The target is a TlpA family protein disulfide reductase from Akkermansia sp., possibly a single domain of it.

Target sequence: MGKPLSEWSSMPSGPLAEEMKGQTYMLEDGKLKKKDGKLNAKYFILYFSASWCGPCCRNAPHSVESYNKVVKENPDVEVIMCNLDQNLEAAQKWAAANNMPWPVLLRKDLTEMAKKVAPRGIPTMVLMDKDGKALQSSQNMEQLVKAAGSSRPSR

Starting minibinder sequence: QNLHSHFTLKQFFLIAEIIDEIAPENPEQAKIENKALEAIHSGKVDKKELEVFKSALKTVENSPEESYRKDLRIIILKEAIKLAEQ

Structure prediction before any mutation:
């Protein structure tokens, strides 16, 4: 327990975060750079989306606003975008165009747990517990954050 | 999304993997086939891509292989062409 508090916030909370550690990118100065999000979150929202999808493009600005409002400073919840664009270059252009604040998992790097819970269509957000269990799906990020706040611990 | 689409996200991932396997050897063909895959799931296509899709289809059809993977690539390109011709 001699580690700095900042290292405690980056320790994976469970199997889902363990699978994603070192795999995500975050926007820095217009570029996607390898960077972890809140690996110690109790809940994760897997946000399946793509720049070639019209409804996804309409949803993204609202999701950015919602993230900054209810997720960014919430230690219990992290959003991971499961980006379905072909490659880093496409994902980066789109992230930069929207100033996306969340960790991005590239299509080629989608984890086994992410593929297992992939929805029928996009955009869709899937609320997950730290063990990789899918709890609820929605296109509304704030609804899922609220659902996470009302979740009961496993007995 | 599309109630009559036979391409779910699971099918999307399968075809995306096939395309990604092609990309090292033929990156331009893979880019075109990826655009076709995207068009089917979005229901939108740039009509200027019609001749590009037709050329890519010819390339896949001329491949000597006989496989389920080849058949999927042909299906995707044909559907994208149909969308572009509407």
């Amino acid at each position: 327990m001699g580690k700095p508090l900042s290292e405690w916030s980056s320790m994976p909370s469970g199997p889902l975060a363990e699978e994603m550690k070192g795999q995500t990118y975050m926007l820095e100065d217009g570029k996607l750079k390898k960077k972890d999000g809140k690996l110690n979150a109790k809940y994760f929202i897997l946000y399946f989306s793509a720049s070639w999808c019209g409804p996804c493009c309409r949803n993204a600005p609202h999701s950015v606003e919602s993230y900054n409002k209810v997720v960014k400073e919430n230690p219990d919840v992290e959003v991971i975008m499961c980006n379905l664009d072909q490659n880093l270059e496409a994902a980066q252009k789109w992230a930069a165009a929207n100033n996306m604040p969340w960790p991005v998992l590239l299509r080629k790097d989608l984890t086994e747990m992410a593929k297992k819970v992939a929805p029928r269509g996009i955009p869709t957000m899937v609320l997950m517990d730290k063990d990789g269990k899918a709890l609820q799906s929605s296109q509304n990020m704030e609804q899922l954050v609220k659902a996470a706040g009302s979740s009961r611990p496993s007995r | 999304q599309n109630l009559h689409s036979h391409f779910t996200l699971k099918q999307f991932f399968l075809i995306a993997e096939i395309i990604d396997e092609i990309a090292p050897e033929n990156p331009e063909q893979a880019k075109i086939e990826n655009k076709a895959l995207e068009a089917i799931h979005s229901g939108k296509v740039d009509k200027k891509e019609l001749e590009v899709f037709k050329s890519a289809l010819k390339t896949v059809e001329n491949s000597p292989e006989e496989s389920y993977r080849k058949d999927l690539r042909i299906i995707i390109l044909k559907e994208a062409i149909k969308l572009a011709e509407q």

All structures and binding effects described here are computed predictions, not experimental measurements.

## Variant 1

Would N34H+E38N+S42N be expected to tighten or loosen the grip on the target?

Result: Loosen it greatly, by prediction. The starting design, which serves as the first reference, stays in place.

All three mutations lie in the binder's second helix. In the reference, Asn34 rests against target Gln86 and hydrogen-bonds to target Arg107. Glu38 both leans on and hydrogen-bonds to target Trp52, which Ser42 only grazes. The variant cannot be placed reliably on the target. Shortening Glu38 may put its hydrogen bond out of reach, but the three effects cannot be separated.

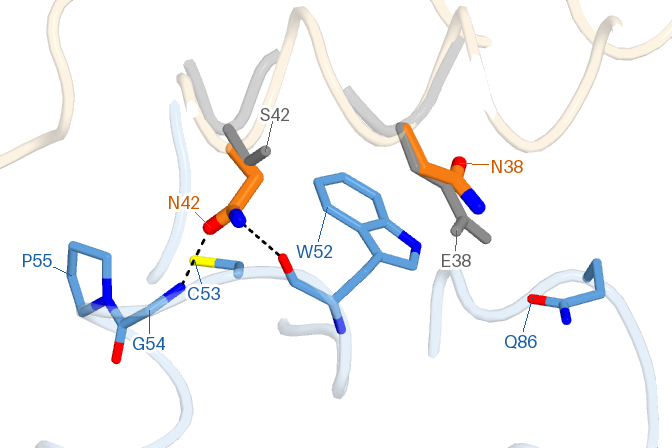
S42N and E38N near target Trp52, Cys53 and Gln86, with old side chains in gray, new ones in orange and target residues in blue. These views use one predicted model apiece and draw its polar contacts as dashes; the text counts only contacts that most of the models share.

## Variant 2

Does A16W+A30T+E38L leave predicted binding unchanged?

Result: No, predicted binding goes down sharply, and the mutations are dropped.

Binder Ala16, in the first helix, sits against target Arg107, while Ala30, in the second, just brushes target Gln86. No dependable bound structure emerges for the variant. Tryptophan may be too bulky for the space alanine occupies, and leucine at binder position 38 cannot hydrogen-bond to target Trp52. Either could contribute.

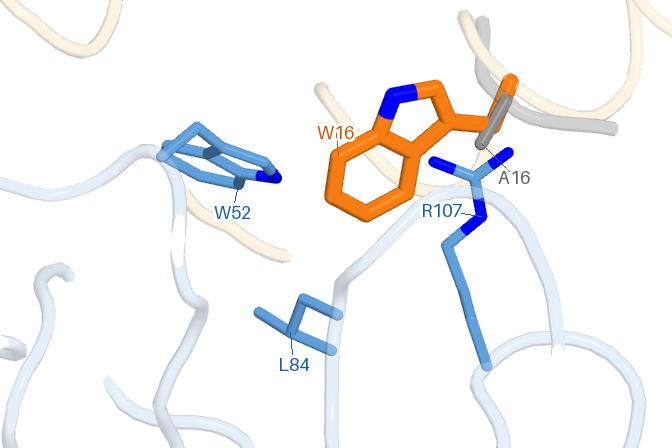
A16W with target Trp52, Leu84 and Arg107.

## Variant 3

Can A16W+N34S+E38Y be regarded as beneficial for modelled engagement of the target?

Result: No, it is predicted to be detrimental, and the reference stands.

The binder residues replaced normally meet target Arg107 (Ala16 and Asn34), Gln86 (Asn34) and Trp52 (Glu38). The variant's placement is too uncertain to read new contacts from it. Two large aromatic side chains might crowd the interface, though none of the mutations is tested alone here.

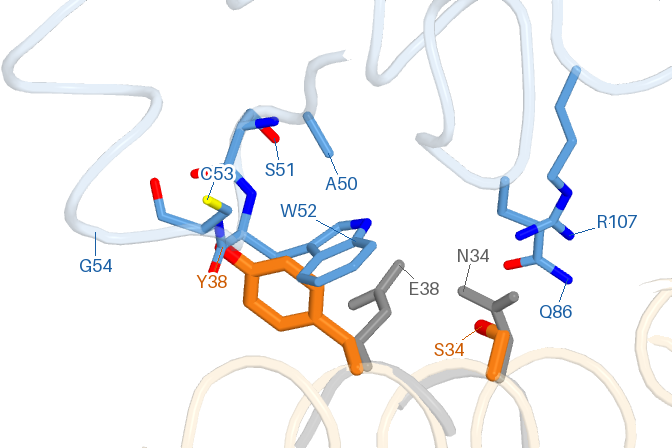
E38Y and N34S overlaid on the reference pose, near target Trp52, Gln86 and Arg107.

## Variant 4

How does the N34S variant compare with the reference in predicted affinity?

Result: It matches the reference closely in the model and is not adopted.

Like asparagine, serine at binder position 34 contacts target Gln86 and hydrogen-bonds to target Arg107. A smaller polar side chain apparently does the same job. This suggests that the loss in variant 3 comes mainly from A16W, E38Y or both.

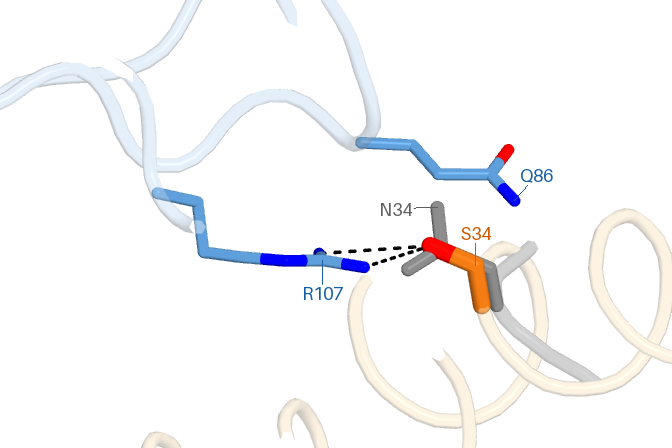
N34S with target Gln86 and Arg107.

## Variant 5

Determine whether predicted binding rises after Q1E+F12R+E17K.

Result: No, it is predicted to fall steeply, so the reference is kept.

Binder Gln1 makes no lasting contact with the target. In the first helix, however, Phe12 lies against target Trp52 and Leu84, and Glu17 forms a salt bridge with target Lys115. The variant finds no convincing position on the target. Plausibly, arginine suits the hydrophobic patch poorly and Lys17 turns an attraction into a repulsion, but their shares are unknown.

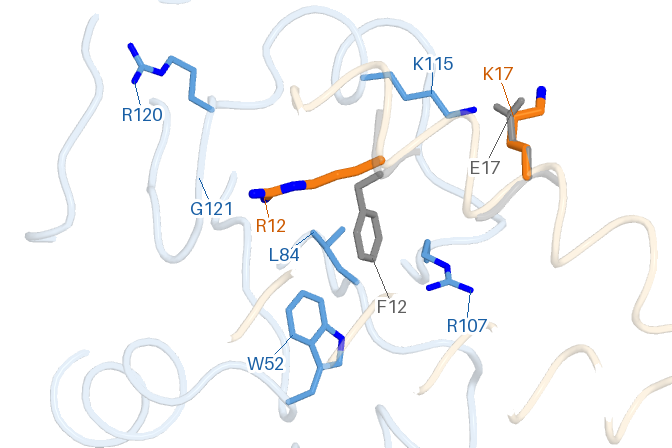
E17K and F12R overlaid on the reference pose, near target Trp52, Leu84, Arg107 and Lys115.

## Variant 6

Would T8S tighten or loosen the modelled grip on the target?

Result: Neither, likely. The reference retains threonine.

Binder Thr8, in the loop before the first helix, only skims target Arg120. Serine, which lacks threonine's methyl group, loses that touch, while binder Phe12 picks up a contact with target Arg107. The original contact seems too light to matter much.

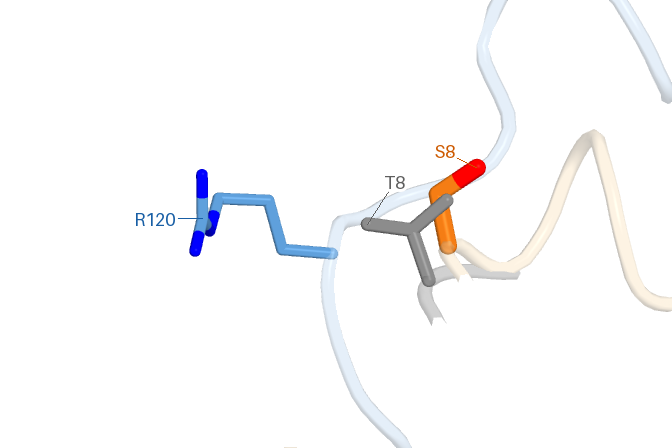
T8S with target Arg120.

## Variant 7

Does F13L leave computed binding unchanged?

Result: No, computed binding goes up, and this variant becomes the reference.

Phe13, in the binder's first helix, contacts target Leu84, Leu110 and Ala118. Leucine keeps Leu110 and, in this model, touches Arg107 in place of the others. Binder Phe12 also loses target Leu84. In exchange, binder Leu9 reaches target Phe48 and forms a backbone-to-backbone hydrogen bond with target Arg120, and binder Lys10 hydrogen-bonds to the backbone of target Lys116.

A reasonable inference is that the smaller, still hydrophobic side chain lets the start of the helix settle more snugly. A mutation can thus help through its neighbours' contacts.

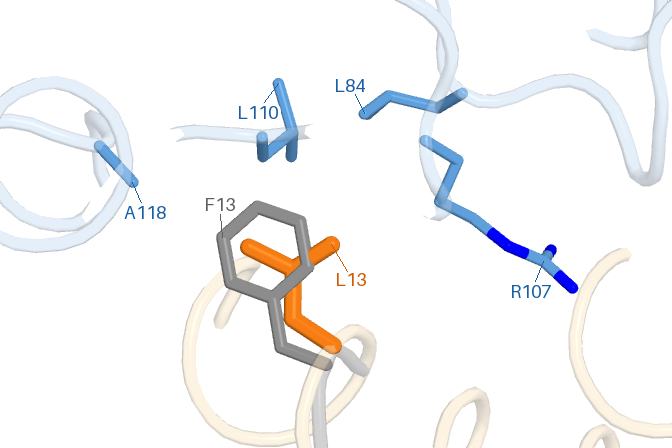
F13L with target Leu84, Arg107, Leu110 and Ala118.

## Variant 8

Can T8Q+K31T+R69K be regarded as beneficial for predicted engagement of the target?

Result: Yes, it is predicted to be beneficial. All three mutations join F13L in the new reference.

Binder Gln8 lies against target Arg120, which threonine only skimmed. Binder position 31, in the second helix, grazes target Gln86 both before and after, and position 69, in the fourth, stays off the interface. Glutamine's longer reach is a plausible source of the gain, but no variant isolates it.

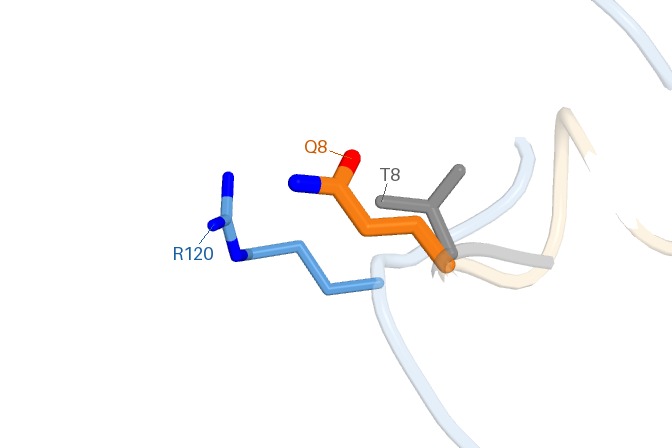
T8Q with target Arg120.

## Variant 9

How does the H41F variant compare with the reference in computed affinity?

Result: It outperforms the reference in the prediction and replaces it.

His41, in the binder's second helix, rests on target Trp52. Phenylalanine preserves that contact and also reaches target Ile122. Its larger, nonpolar ring probably suits these hydrophobic side chains better than histidine's polar one. Binder Glu38 additionally gains a hydrogen bond to target Gln86.

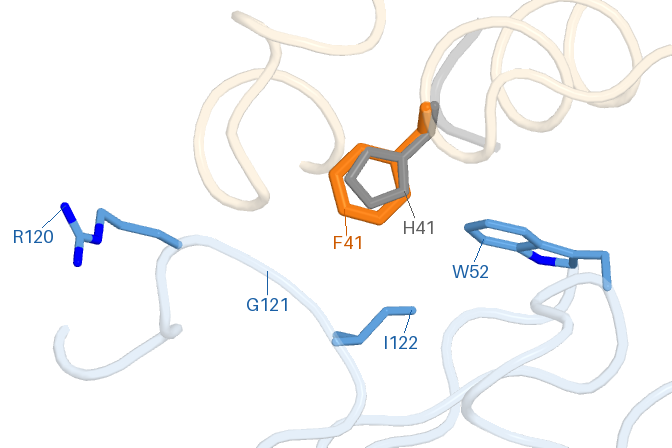
H41F with target Trp52, Arg120, Gly121 and Ile122.

## Variant 10

Determine whether modelled binding rises after T59K.

Result: No, modelled binding stays essentially flat, and the mutation is left out.

Position 59, in the binder's third helix, does not engage the target as either threonine or lysine. The hydrogen bond from binder Glu38 to target Gln86 disappears without evident cost, which suggests that it is marginal.

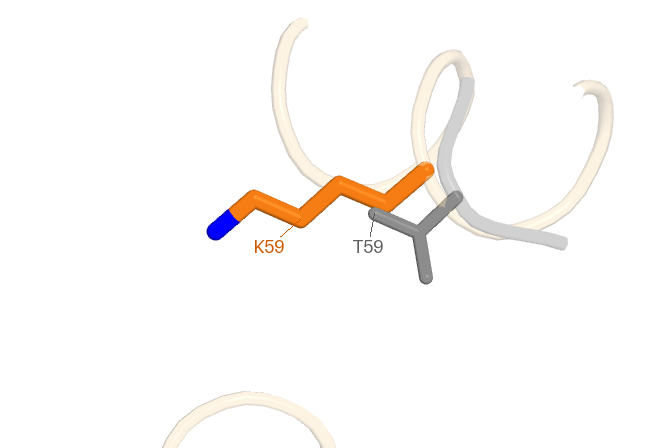
T59K, with no target residue near enough to show.

## Variant 11

Would F7L+I18A+E21K be expected to tighten or loosen the grip on the target?

Result: Probably neither, by prediction. The reference remains as it is.

None of the original binder residues holds a stable contact with the target. Afterwards, Leu7 in the opening loop just brushes target Arg120, while Ala18 and Lys21 in the first helix remain uninvolved. Even a charge reversal appears tolerable at a position with no target partner.

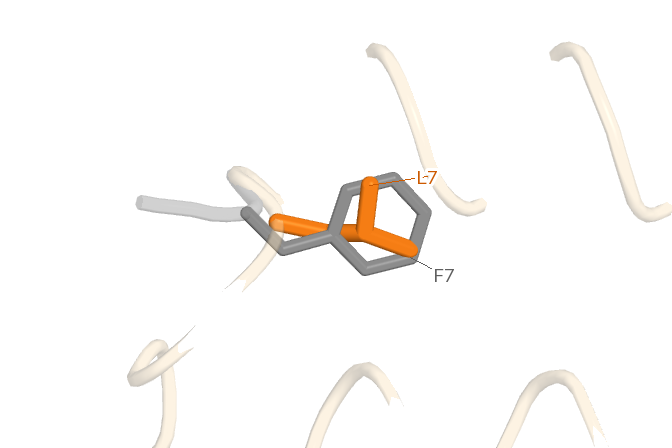
F7L, with no target residue close enough to appear.

## Variant 12

Does L13K+K35R+E38Q leave predicted binding unchanged?

Result: No, predicted binding drops heavily, and the variant is set aside.

In the reference, binder Leu13 sits against target Leu110, Lys35 grazes target Gln86, and Glu38 hydrogen-bonds to target Trp52 and Gln86. The variant yields no trustworthy complex. Lys13 would bring a positive charge to a hydrophobic spot near target Arg107 and Lys115, while Gln38 would keep glutamate's shape but lose its charge. Both are plausible causes, and neither is isolated.

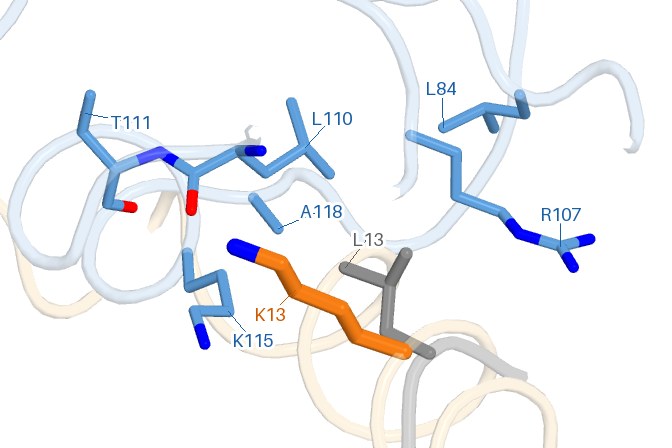
L13K overlaid on the reference pose, near target Leu84, Arg107, Leu110 and Lys115.

## Variant 13

Can R73L be regarded as beneficial for computed engagement of the target?

Result: No, it is predicted to be inconsequential and is not carried forward.

Neither arginine nor leucine at this position in the binder's fourth helix engages the target. The bond between binder Glu38 and target Gln86 again vanishes with little effect.

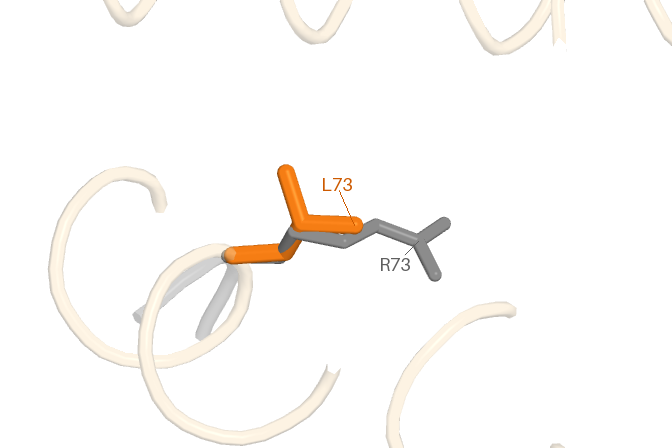
R73L, with no target residue within drawing distance.

## Variant 14

How does the Q8I+F12D+F41M variant compare with the reference in predicted affinity?

Result: It falls far short of the reference in the model and is discarded.

Binder Asp12 loses phenylalanine's contact with target Trp52, and Met41 keeps Trp52 but gives up target Ile122. The binder shifts position: its Leu9 loses target Phe48 and the backbone bond to Arg120, and its Lys10 leaves target Ala118. Binder Ile8 now makes a backbone bond to target Arg120 and contacts Gly121 and Ile122, evidently without compensating.

As in variant 5, a charged residue replaces Phe12, hinting that this site favors a hydrophobic group. Other mutations accompany it both times.

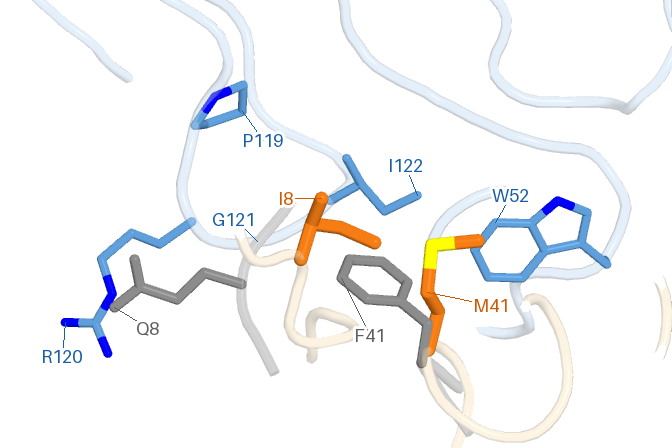
F41M and Q8I with target Trp52, Pro119, Arg120, Gly121 and Ile122.

## Variant 15

Determine whether computed binding rises after A16R+T31V+E38I.

Result: No, computed binding falls markedly, and the reference holds.

Binder Arg16 hydrogen-bonds to the backbone of target Gln86, but it also presses a positive charge against target Arg107. Binder Ile38 still touches target Trp52 but cannot make glutamate's hydrogen bonds, and Val31 loses a faint contact with Gln86. Although binder Leu13 gains contact with Arg107, Asn34 lets go of both Gln86 and Arg107. Repulsion and lost hydrogen bonds together probably outweigh the new contacts.

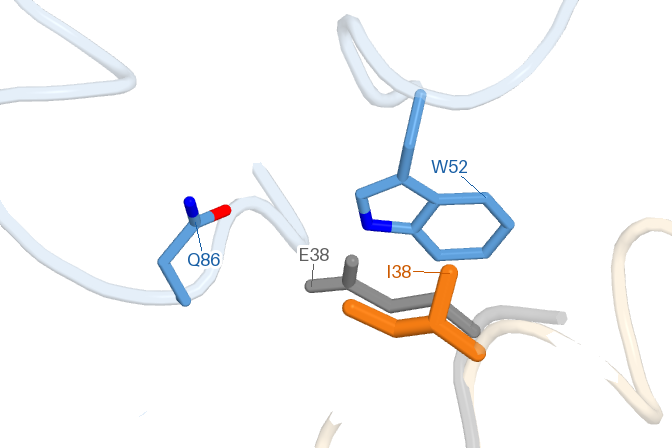
E38I with target Trp52 and Gln86.

## Variant 16

Would I76A tighten or loosen the predicted grip on the target?

Result: Neither, in all likelihood. The reference keeps isoleucine.

Position 76, in the binder's fourth helix, has no persistent target contact before or after. Once more, binder Glu38 loses its bond to target Gln86 at no apparent cost.

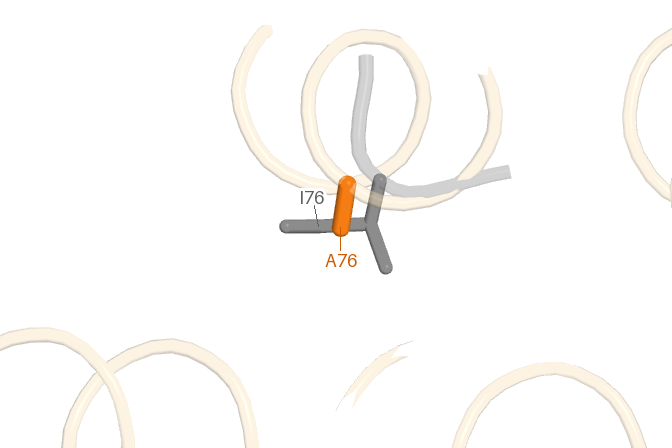
I76A, with no target residue nearby to draw.

## What the predictions favor

The best design overall is variant 9, which carries T8Q+F13L+K31T+H41F+R69K. It is predicted to bind far better than the starting design, with a confidently modelled interface.

Final sequence: QNLHSHFQLKQFLLIAEIIDEIAPENPEQATIENKALEAIFSGKVDKKELEVFKSALKTVENSPEESYKKDLRIIILKEAIKLAEQ

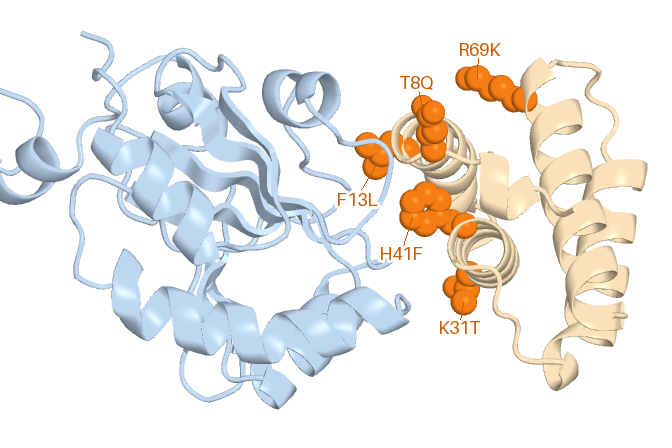
The final complex, with the target in pale blue, the binder in pale orange and side chains that differ from the start as orange spheres.

The predictions favor a hydrophobic centre on the binder's first two helices. Binder Leu9 fits against target Phe48, Leu84, Ala118 and Pro119. Binder Phe12 and Phe41 meet target Trp52, with Ser42 alongside, and Phe41 extends to target Ile122. At binder position 13, leucine is preferred to phenylalanine against target Leu110. The best-supported choices are Leu13 and Phe41, since each is tested alone.

Around that centre, the modelled interface relies on complementary polar groups. Binder Glu17 and Asp20 pair with target Lys115 and Arg107, and Glu38 hydrogen-bonds to target Trp52. Binder position 34 accepts asparagine or serine beside Arg107. Binder Gln8 lies along target Arg120, while Leu9 and Lys10 bond to the target's backbone.

The predictions argue against charge at binder positions 12 and 13, bulk or positive charge at 16, reversing the charge at 17, and replacing Glu38. These warnings all come from combined mutations, so individual blame remains uncertain. Single mutations away from the interface, at binder positions 59, 73 and 76, offer no predicted gain.